Biochemist: The target is an ASCH domain-containing protein from the Terrabacteria group.

Target sequence: MNQPAHIEAYWQAFLQQHPESILYETFQFAGGGAIGDTLGALVVAGTKTATCSAYDLYEKEGDALPQVGHYSIVLNSREEVLALIQTTHVEIVPFNEVSEEFALAEGEGDYEDWWEGHVRFFSQLLPQYDVPYREDMLVVCERFRVVQ

Starting binder: QLLEFETEKEKNSIYLRYKNAEYSARKEDGEIIIKVLKYDDSLSDYERLIIRNYIINYVLGGESRVKI

Co-folded model of the target and the binder:
């Protein structure tokens, strides 16, 4: 994983103060762009405290699942650090069984807004990886807190 | 002060050199394998901890997870 020097410096500075910390990832929401910037701003505002992703992509790519206590760095589309977050809860559930409470924690409006947005997002994303979209596919639901 | 590491990075692996010490880590099938290739007895416990966590954090970090 190649990261710009300022992101590496950001993490190293945190790690020196908190040497047992584990960085899970650095990322832009929704694969980046304007949507990613909007979602990242919701995290900074405290409105968004949850996120989800498609379980099958973890298996397809051989990636580790997120774990409680690990950190992630949220970036904007210019690769500027918006926030350091720490995972506080992880649950794998069928997409159509995600609770309204969790959907509201994603900060994107009511449950209907959440559902329509995520349907559009996953149905466009998954075919790019040769993974079928299904309304009952497993999603990895994470809750997090903003650390700094 | 930031520690300055010399690294060679790939998707699932990293090689790191700092002073006379050399380390590698890789992720295979969800497991992390770490090796100390060359020791430097002059490193402090703090330096060793920072290095270990740096290389673990690199290989643990994901690149293809798309979150909304």
């Amino acid at each position: 994983m190649n990261q710009p020097a300022h992101i590496e410096a950001y993490w190293q500075a945190f790690l020196q103060q908190h040497p047992e910390s584990i960085l899970y990832e650095t990322f832009q929401f929704a694969g980046g762009g304007a949507i990613g910037d909007t979602l990242g701003a919701l995290v900074v505002a405290g409105t968004k405290t949850a996120t989800c992703s498609a379980y099958d992509l973890y298996e397809k790519e051989g990636d580790a699942l997120p774990q409680v206590g690990h950190y992630s760095i949220v970036l904007n589309s210019r690769e500027e650090v918006l926030a350091l977050i720490q995972t506080t809860h992880v649950e794998i559930v069928p997409f159509n069984e995600v609770s309204e409470e969790f959907a509201l924690a994603e900060g994107e409006g009511d449950y209907e807004d959440w559902w329509e947005g995520h349907v559009r997002f996953f149905s466009q994303l998954l075919p790019q990886y040769d993974v079928p979209y299904r309304e009952d596919m497993l999603v990895v639901c994470e809750r997090f807190r903003v650390v700094q | 002060q930031l520690l300055e590491f010399e690294t060679e990075k790939e998707k699932n692996s990293i090689y790191l050199r700092y002073k006379n010490a050399e380390y590698s880590a890789r992720k295979e099938d969800g497991e992390i394998i770490i090796k100390v290739l060359k020791y430097d007895d002059s490193l402090s416990d703090y330096e060793r901890l920072i290095i270990r966590n740096y290389i673990i954090n690199y290989v643990l970090g994901g690149e293809s997870r798309v979150k909304i």

Structural biologist: All structures and effects on binding here are computed predictions, not measurements.

Biochemist: The first round changes binder Ile50 to Asn, in the helix. What happens?

Structural biologist: The starting binder has no reliable placement on the target, so Ile50 has no contacts to describe. Predicted binding is unchanged and the placement stays uncertain. The start remains our reference, the best design so far.

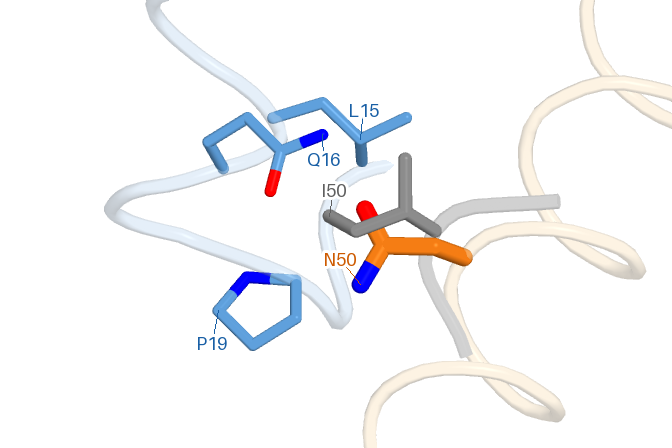
Ile50 to Asn, with the old side chain gray, the new one orange, and target Leu15, Gln16 and Pro19 blue. Only one of the repeated predictions is pictured each time, with dashes for its possible hydrogen bonds; only those that persist from model to model count as bonds in the text.

Biochemist: What about Ile56 to Leu in the helix, with Ser64 to Val and Val66 to Phe in the tail after it?

Structural biologist: Again there are no trustworthy contacts beforehand. The changes are predicted to leave binding as it is, with the binder still unplaced, and are dropped.

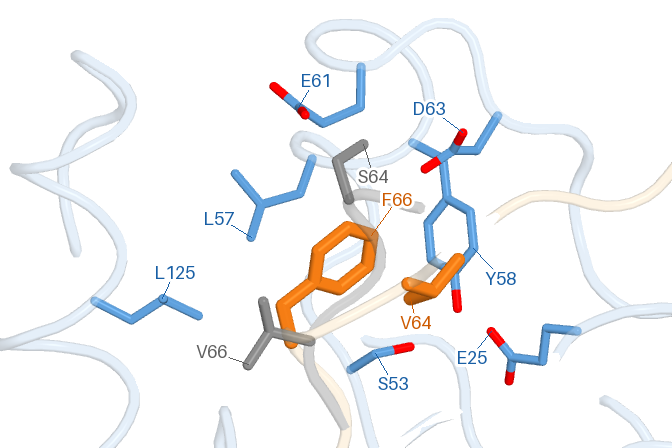
Val66 to Phe and Ser64 to Val, with target Tyr58, Glu61 and Leu125.

Biochemist: And helix Tyr54 to Phe, with terminal Ile68 to Val?

Structural biologist: Neither original residue has an assignable partner, and no shift in binding is predicted. No clear pose emerges, so the reference stands.

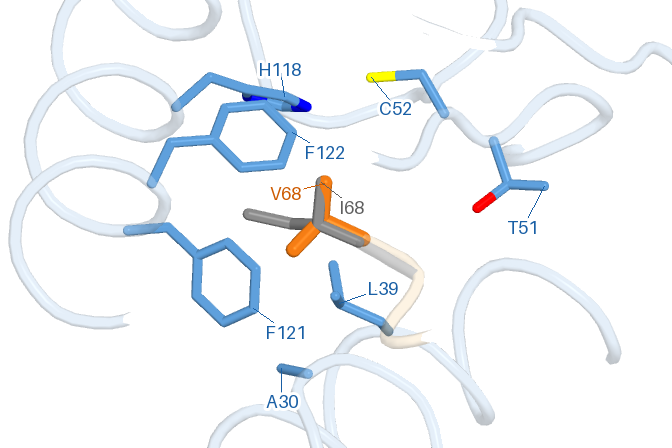
Ile68 to Val, with target Cys52, His118 and Phe121.

Biochemist: Suppose the unplaced start takes Asn57 to Ser and Tyr58 to Phe in the helix, plus Ser64 to Val?

Structural biologist: That is predicted to boost binding greatly, and becomes the reference. A defined pose appears: Ser57 hydrogen-bonds to the backbone of target Leu23, Phe58 meets target Met1 through packing and a backbone hydrogen bond, and Val64 rests against target Glu61 and Tyr129. Anchoring helix and tail together may be the reason, since Val64 did not suffice in round two.

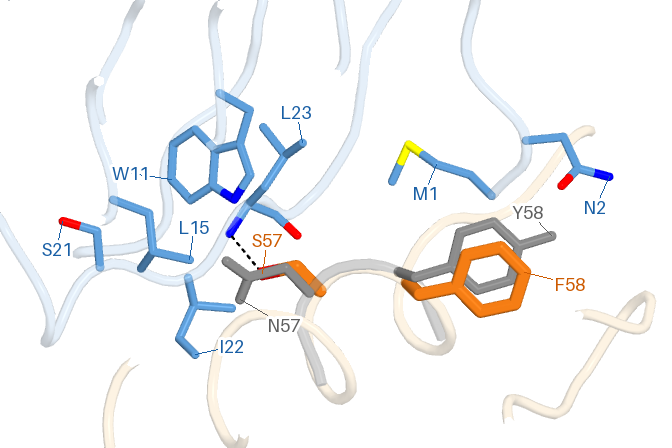
Asn57 to Ser and Tyr58 to Phe, with target Met1, Ile22 and Leu23.

Biochemist: How do helix Leu49 to Tyr and tail Val64 to Gln and Arg65 to Lys fare?

Structural biologist: Leu49 touches target Pro19 and Glu20, Val64 has the contacts just described, and Arg65 engages target Tyr24, Glu25, Tyr58 and Asp63. The set is predicted to diminish binding and is discarded. Tyr49 keeps its partners, but Gln64 shifts to target Phe27 and Gln28, and Lys65 loses Tyr24 and the Glu25 salt bridge. Binder Glu63 also approaches target Glu61, so a displaced tail and charge repulsion may both contribute.

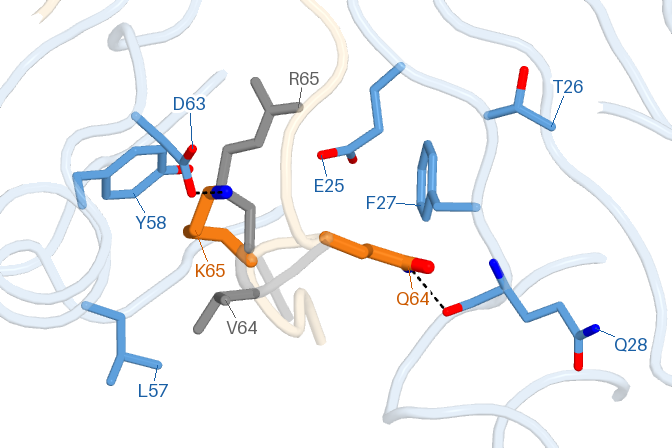
Arg65 to Lys and Val64 to Gln, with target Glu25, Phe27, Gln28 and Asp63.

Biochemist: What does Gly62 to Pro do, just past the helix?

Structural biologist: The glycine only grazes target Asp63. Proline is predicted to boost binding and is kept. Its ring lies against target Tyr24, Glu25 and Asp63, and the backbones of binder Glu63 and Val64 gain hydrogen bonds to Asp63. Added packing and a stiffer loop probably outweigh binder Arg65 losing its bonds to target Tyr24 and Glu25.

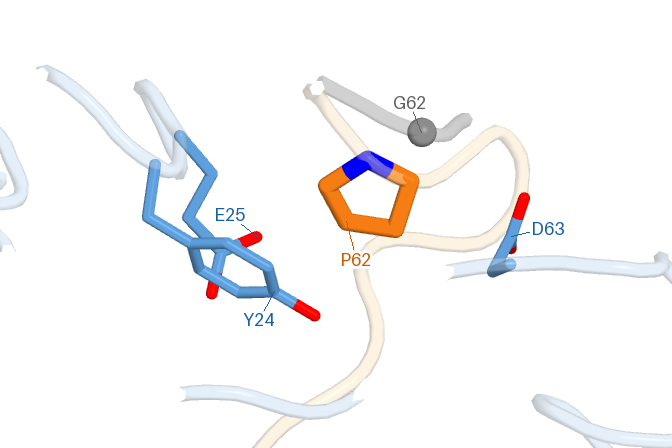
Gly62 to Pro, with target Tyr24, Glu25 and Asp63.

Biochemist: Then Lys27 to Arg in the third strand, Phe58 to Tyr, and loop Gly61 to Arg?

Structural biologist: Lys27 forms a salt bridge with target Asp63, Phe58 contacts target Met1, and Gly61 brushes target Met1 and Tyr24. Together the changes are predicted to boost binding, giving a new reference. Arg27 keeps the bridge and adds a hydrogen bond to the backbone of target Gly62. Tyr58 loses the backbone bond to Met1, Arg61 stays peripheral, and binder Tyr46 replaces Leu2 against target Gln16. Arg27's extra hydrogen-bond donors may help, though that change isn't isolated.

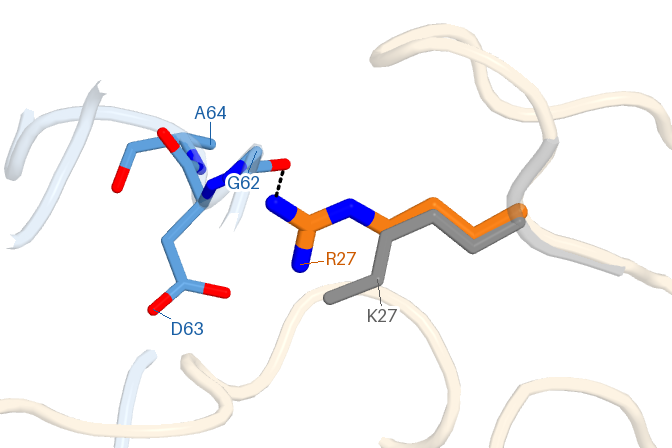
Lys27 to Arg, with target Gly62, Asp63 and Ala64.

Biochemist: What comes of Ser57 to Arg, Arg61 to Met and tail Lys67 to Asn?

Structural biologist: Ser57 bonds to target Leu23, Arg61 touches little, and Lys67 pairs with target Glu25 and Glu142. Predicted binding holds level, so the reference stays. Asn67 gives up both salt bridges, Arg57 trades its hydrogen bond for a bridge to target Glu8, and Met61 meets target Met1. Gains and losses may cancel.

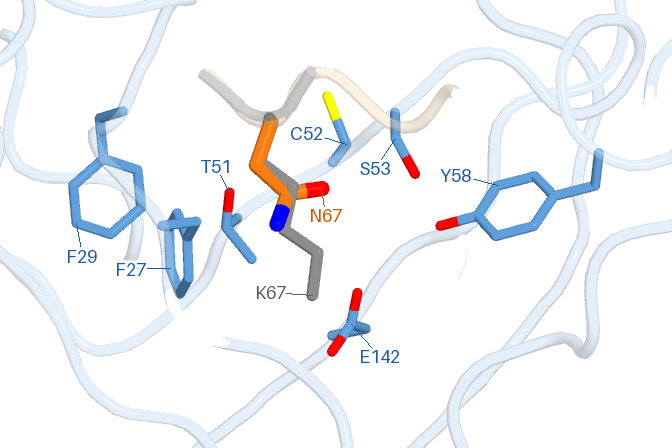
Lys67 to Asn, with target Phe27, Phe29 and Glu142.

Biochemist: And Leu2 to Glu, near the N-terminus, with Tyr54 to Phe?

Structural biologist: Leu2 sits against target Ala9, Gln12 and Ala13, while Tyr54 hydrogen-bonds to target Glu8 and touches Gln12 and Leu15. This pair is predicted to diminish binding and is set aside. Glu2 only skims target Gln16, and Phe54, lacking the hydroxyl, retains just Leu15. Either change could loosen the hold on this target helix.

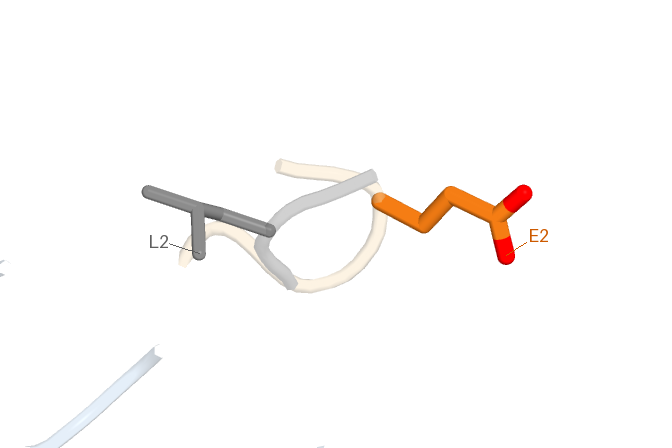
Leu2 to Glu, with the old binder laid onto the new pose and no target residue close enough to draw.

Biochemist: How about Ser57 to Asn, Pro62 to Gly and Val64 to Ser?

Structural biologist: Ser57 holds target Leu23, Pro62 covers target Tyr24, Glu25 and Asp63, and Val64 nestles among target Leu57, Glu61 and Tyr129. Reverting them is predicted to diminish binding sharply, so the reference is retained. The binder no longer has a dependable pose, plausibly because packing and loop rigidity disappear together.

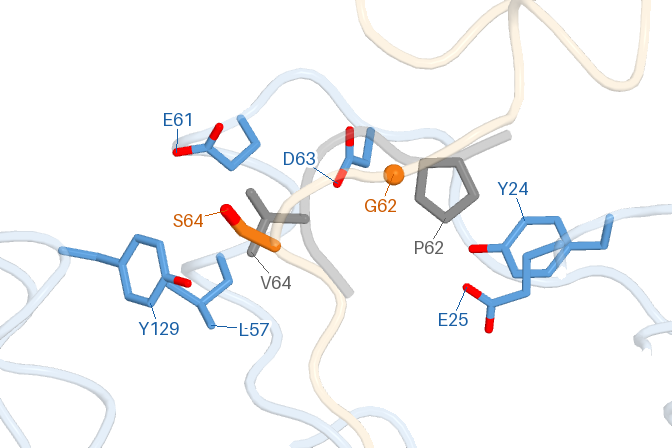
Val64 to Ser and Pro62 to Gly, with target Tyr24, Glu61, Asp63 and Tyr129.

Biochemist: What if charges are swapped, with Arg27 to Glu and tail Glu63 to Lys?

Structural biologist: Arg27 bonds to target Gly62 and Asp63; binder Glu63 touches target Glu61 and bonds through its backbone to Asp63. The swap is predicted to make little difference and isn't adopted. Glu27 loses both bonds, but Lys63 forms its own salt bridge with target Asp63, which may compensate.

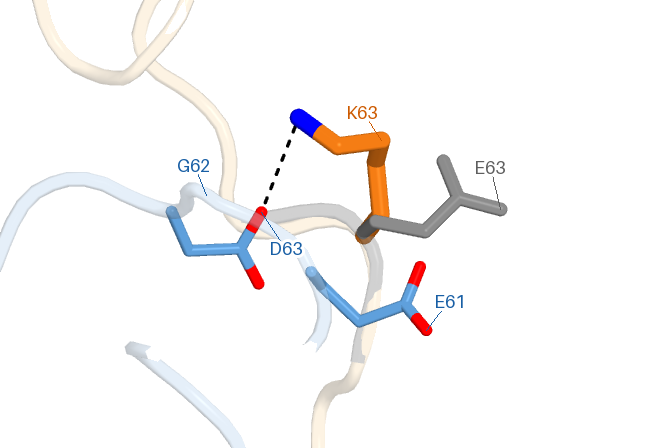
Glu63 to Lys, with target Glu61, Gly62 and Asp63.

Biochemist: And binder Tyr58 to Phe alone?

Structural biologist: The tyrosine leans on target Met1. Binding is predicted to stay about the same, and Tyr58 remains. Phe58 has no persistent contact, suggesting that this packing matters little.

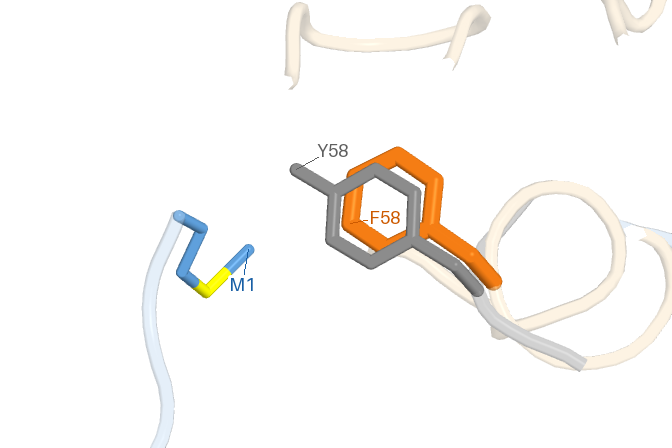
Tyr58 to Phe, with target Met1.

Biochemist: What follows from Ile56 to Phe with Glu63 to Leu?

Structural biologist: Ile56 touches target Ile22, and Glu63 lies by target Glu61 and Asp63. The combination is predicted to boost binding and becomes the reference. Both new residues keep those partners, while salt bridges form from binder Lys11 to target Glu61 and binder Arg65 to target Glu25. Removing an acid beside an acidic loop may help, as may a larger surface against Ile22; the effects aren't separated.

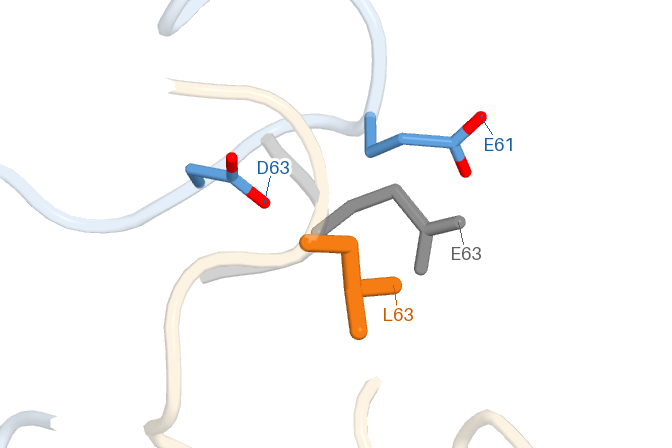
Glu63 to Leu, with target Glu61 and Asp63.

Biochemist: Now terminal Gln1 to Arg, first-strand Glu10 to Met and helix Tyr46 to Leu?

Structural biologist: Gln1 and Tyr46 both hydrogen-bond with target Gln16, and Tyr46 also touches target Pro19. Glu10 has no stable partner. The trio is predicted to diminish binding and is dropped. Arg1 scarcely reaches Gln16, Met10 stays unengaged, and Leu46 keeps only Pro19. Losing the bonds to Gln16 is a plausible cause.

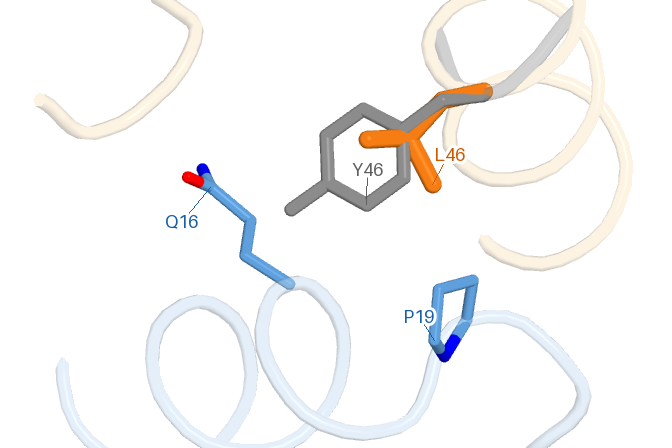
Tyr46 to Leu, with target Gln16 and Pro19.

Biochemist: What about Arg27 to Ile by itself?

Structural biologist: Arg27 still pairs with target Asp63. Isoleucine is predicted to diminish binding, so arginine stays. Ile27 finds no lasting contact, and binder Lys11 loses its bridge to target Glu61. This acidic loop seems to need a positive partner, which Lys63 could supply in the earlier swap.

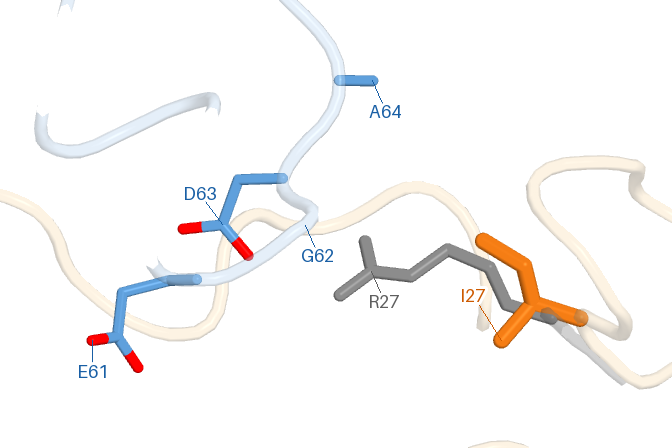
Arg27 to Ile, with target Glu61, Gly62 and Asp63.

Biochemist: And loop Phe5 to Trp, helix Arg52 to Leu and Arg61 to His?

Structural biologist: Phe5 rests on target Gln12, Arg52 grazes target Ile22, and Arg61 skims target Tyr24 and Asp63. These changes are predicted to diminish binding greatly and aren't kept. The pose becomes uncertain, which those modest contacts don't explain.

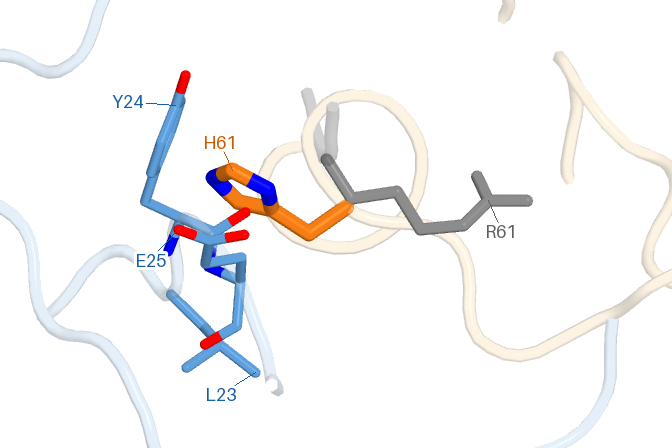
Arg61 to His, with the variant laid onto the earlier design's pose beside target Leu23, Tyr24 and Glu25.

Biochemist: Which design is best overall?

Structural biologist: The reference from round thirteen, predicted to bind far better than the start. It carries Arg27, Phe56, Ser57, Arg61, Pro62, Leu63 and Val64.

Final binder: QLLEFETEKEKNSIYLRYKNAEYSARREDGEIIIKVLKYDDSLSDYERLIIRNYIFSYVLRPLVRVKI

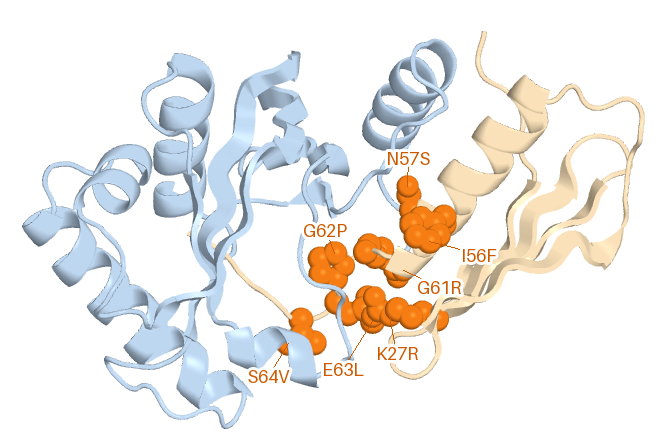
The final complex, with the target pale blue, the binder pale orange and side chains that differ from the start as orange spheres.

Biochemist: So what does this target want from a binder?

Structural biologist: Along the target's N-terminal region, the predictions favor nonpolar packing from binder Leu2, Phe5, Leu49, Ile50 and Phe56, with hydrogen bonds from Tyr46 and Tyr54. Ser57 fits too, though arginine is tolerated there in one combination.

In the binder's tail, they favor rigid Pro62, no acid at 63, and compact, nonpolar Val64, with Val66 and Ile68 against target Phe121. Positive side chains suit the target's acids: binder Lys11 for Glu61, Arg27 for Asp63, and Arg65 and the more replaceable Lys67 for Glu25 and Glu142.

They argue against leaving target Asp63 without a positive partner. From combined changes, they also caution against polar residues at binder position 64, an acid at 2, losing the hydroxyls at 46 and 54, and altering 5, 52 and 61 together.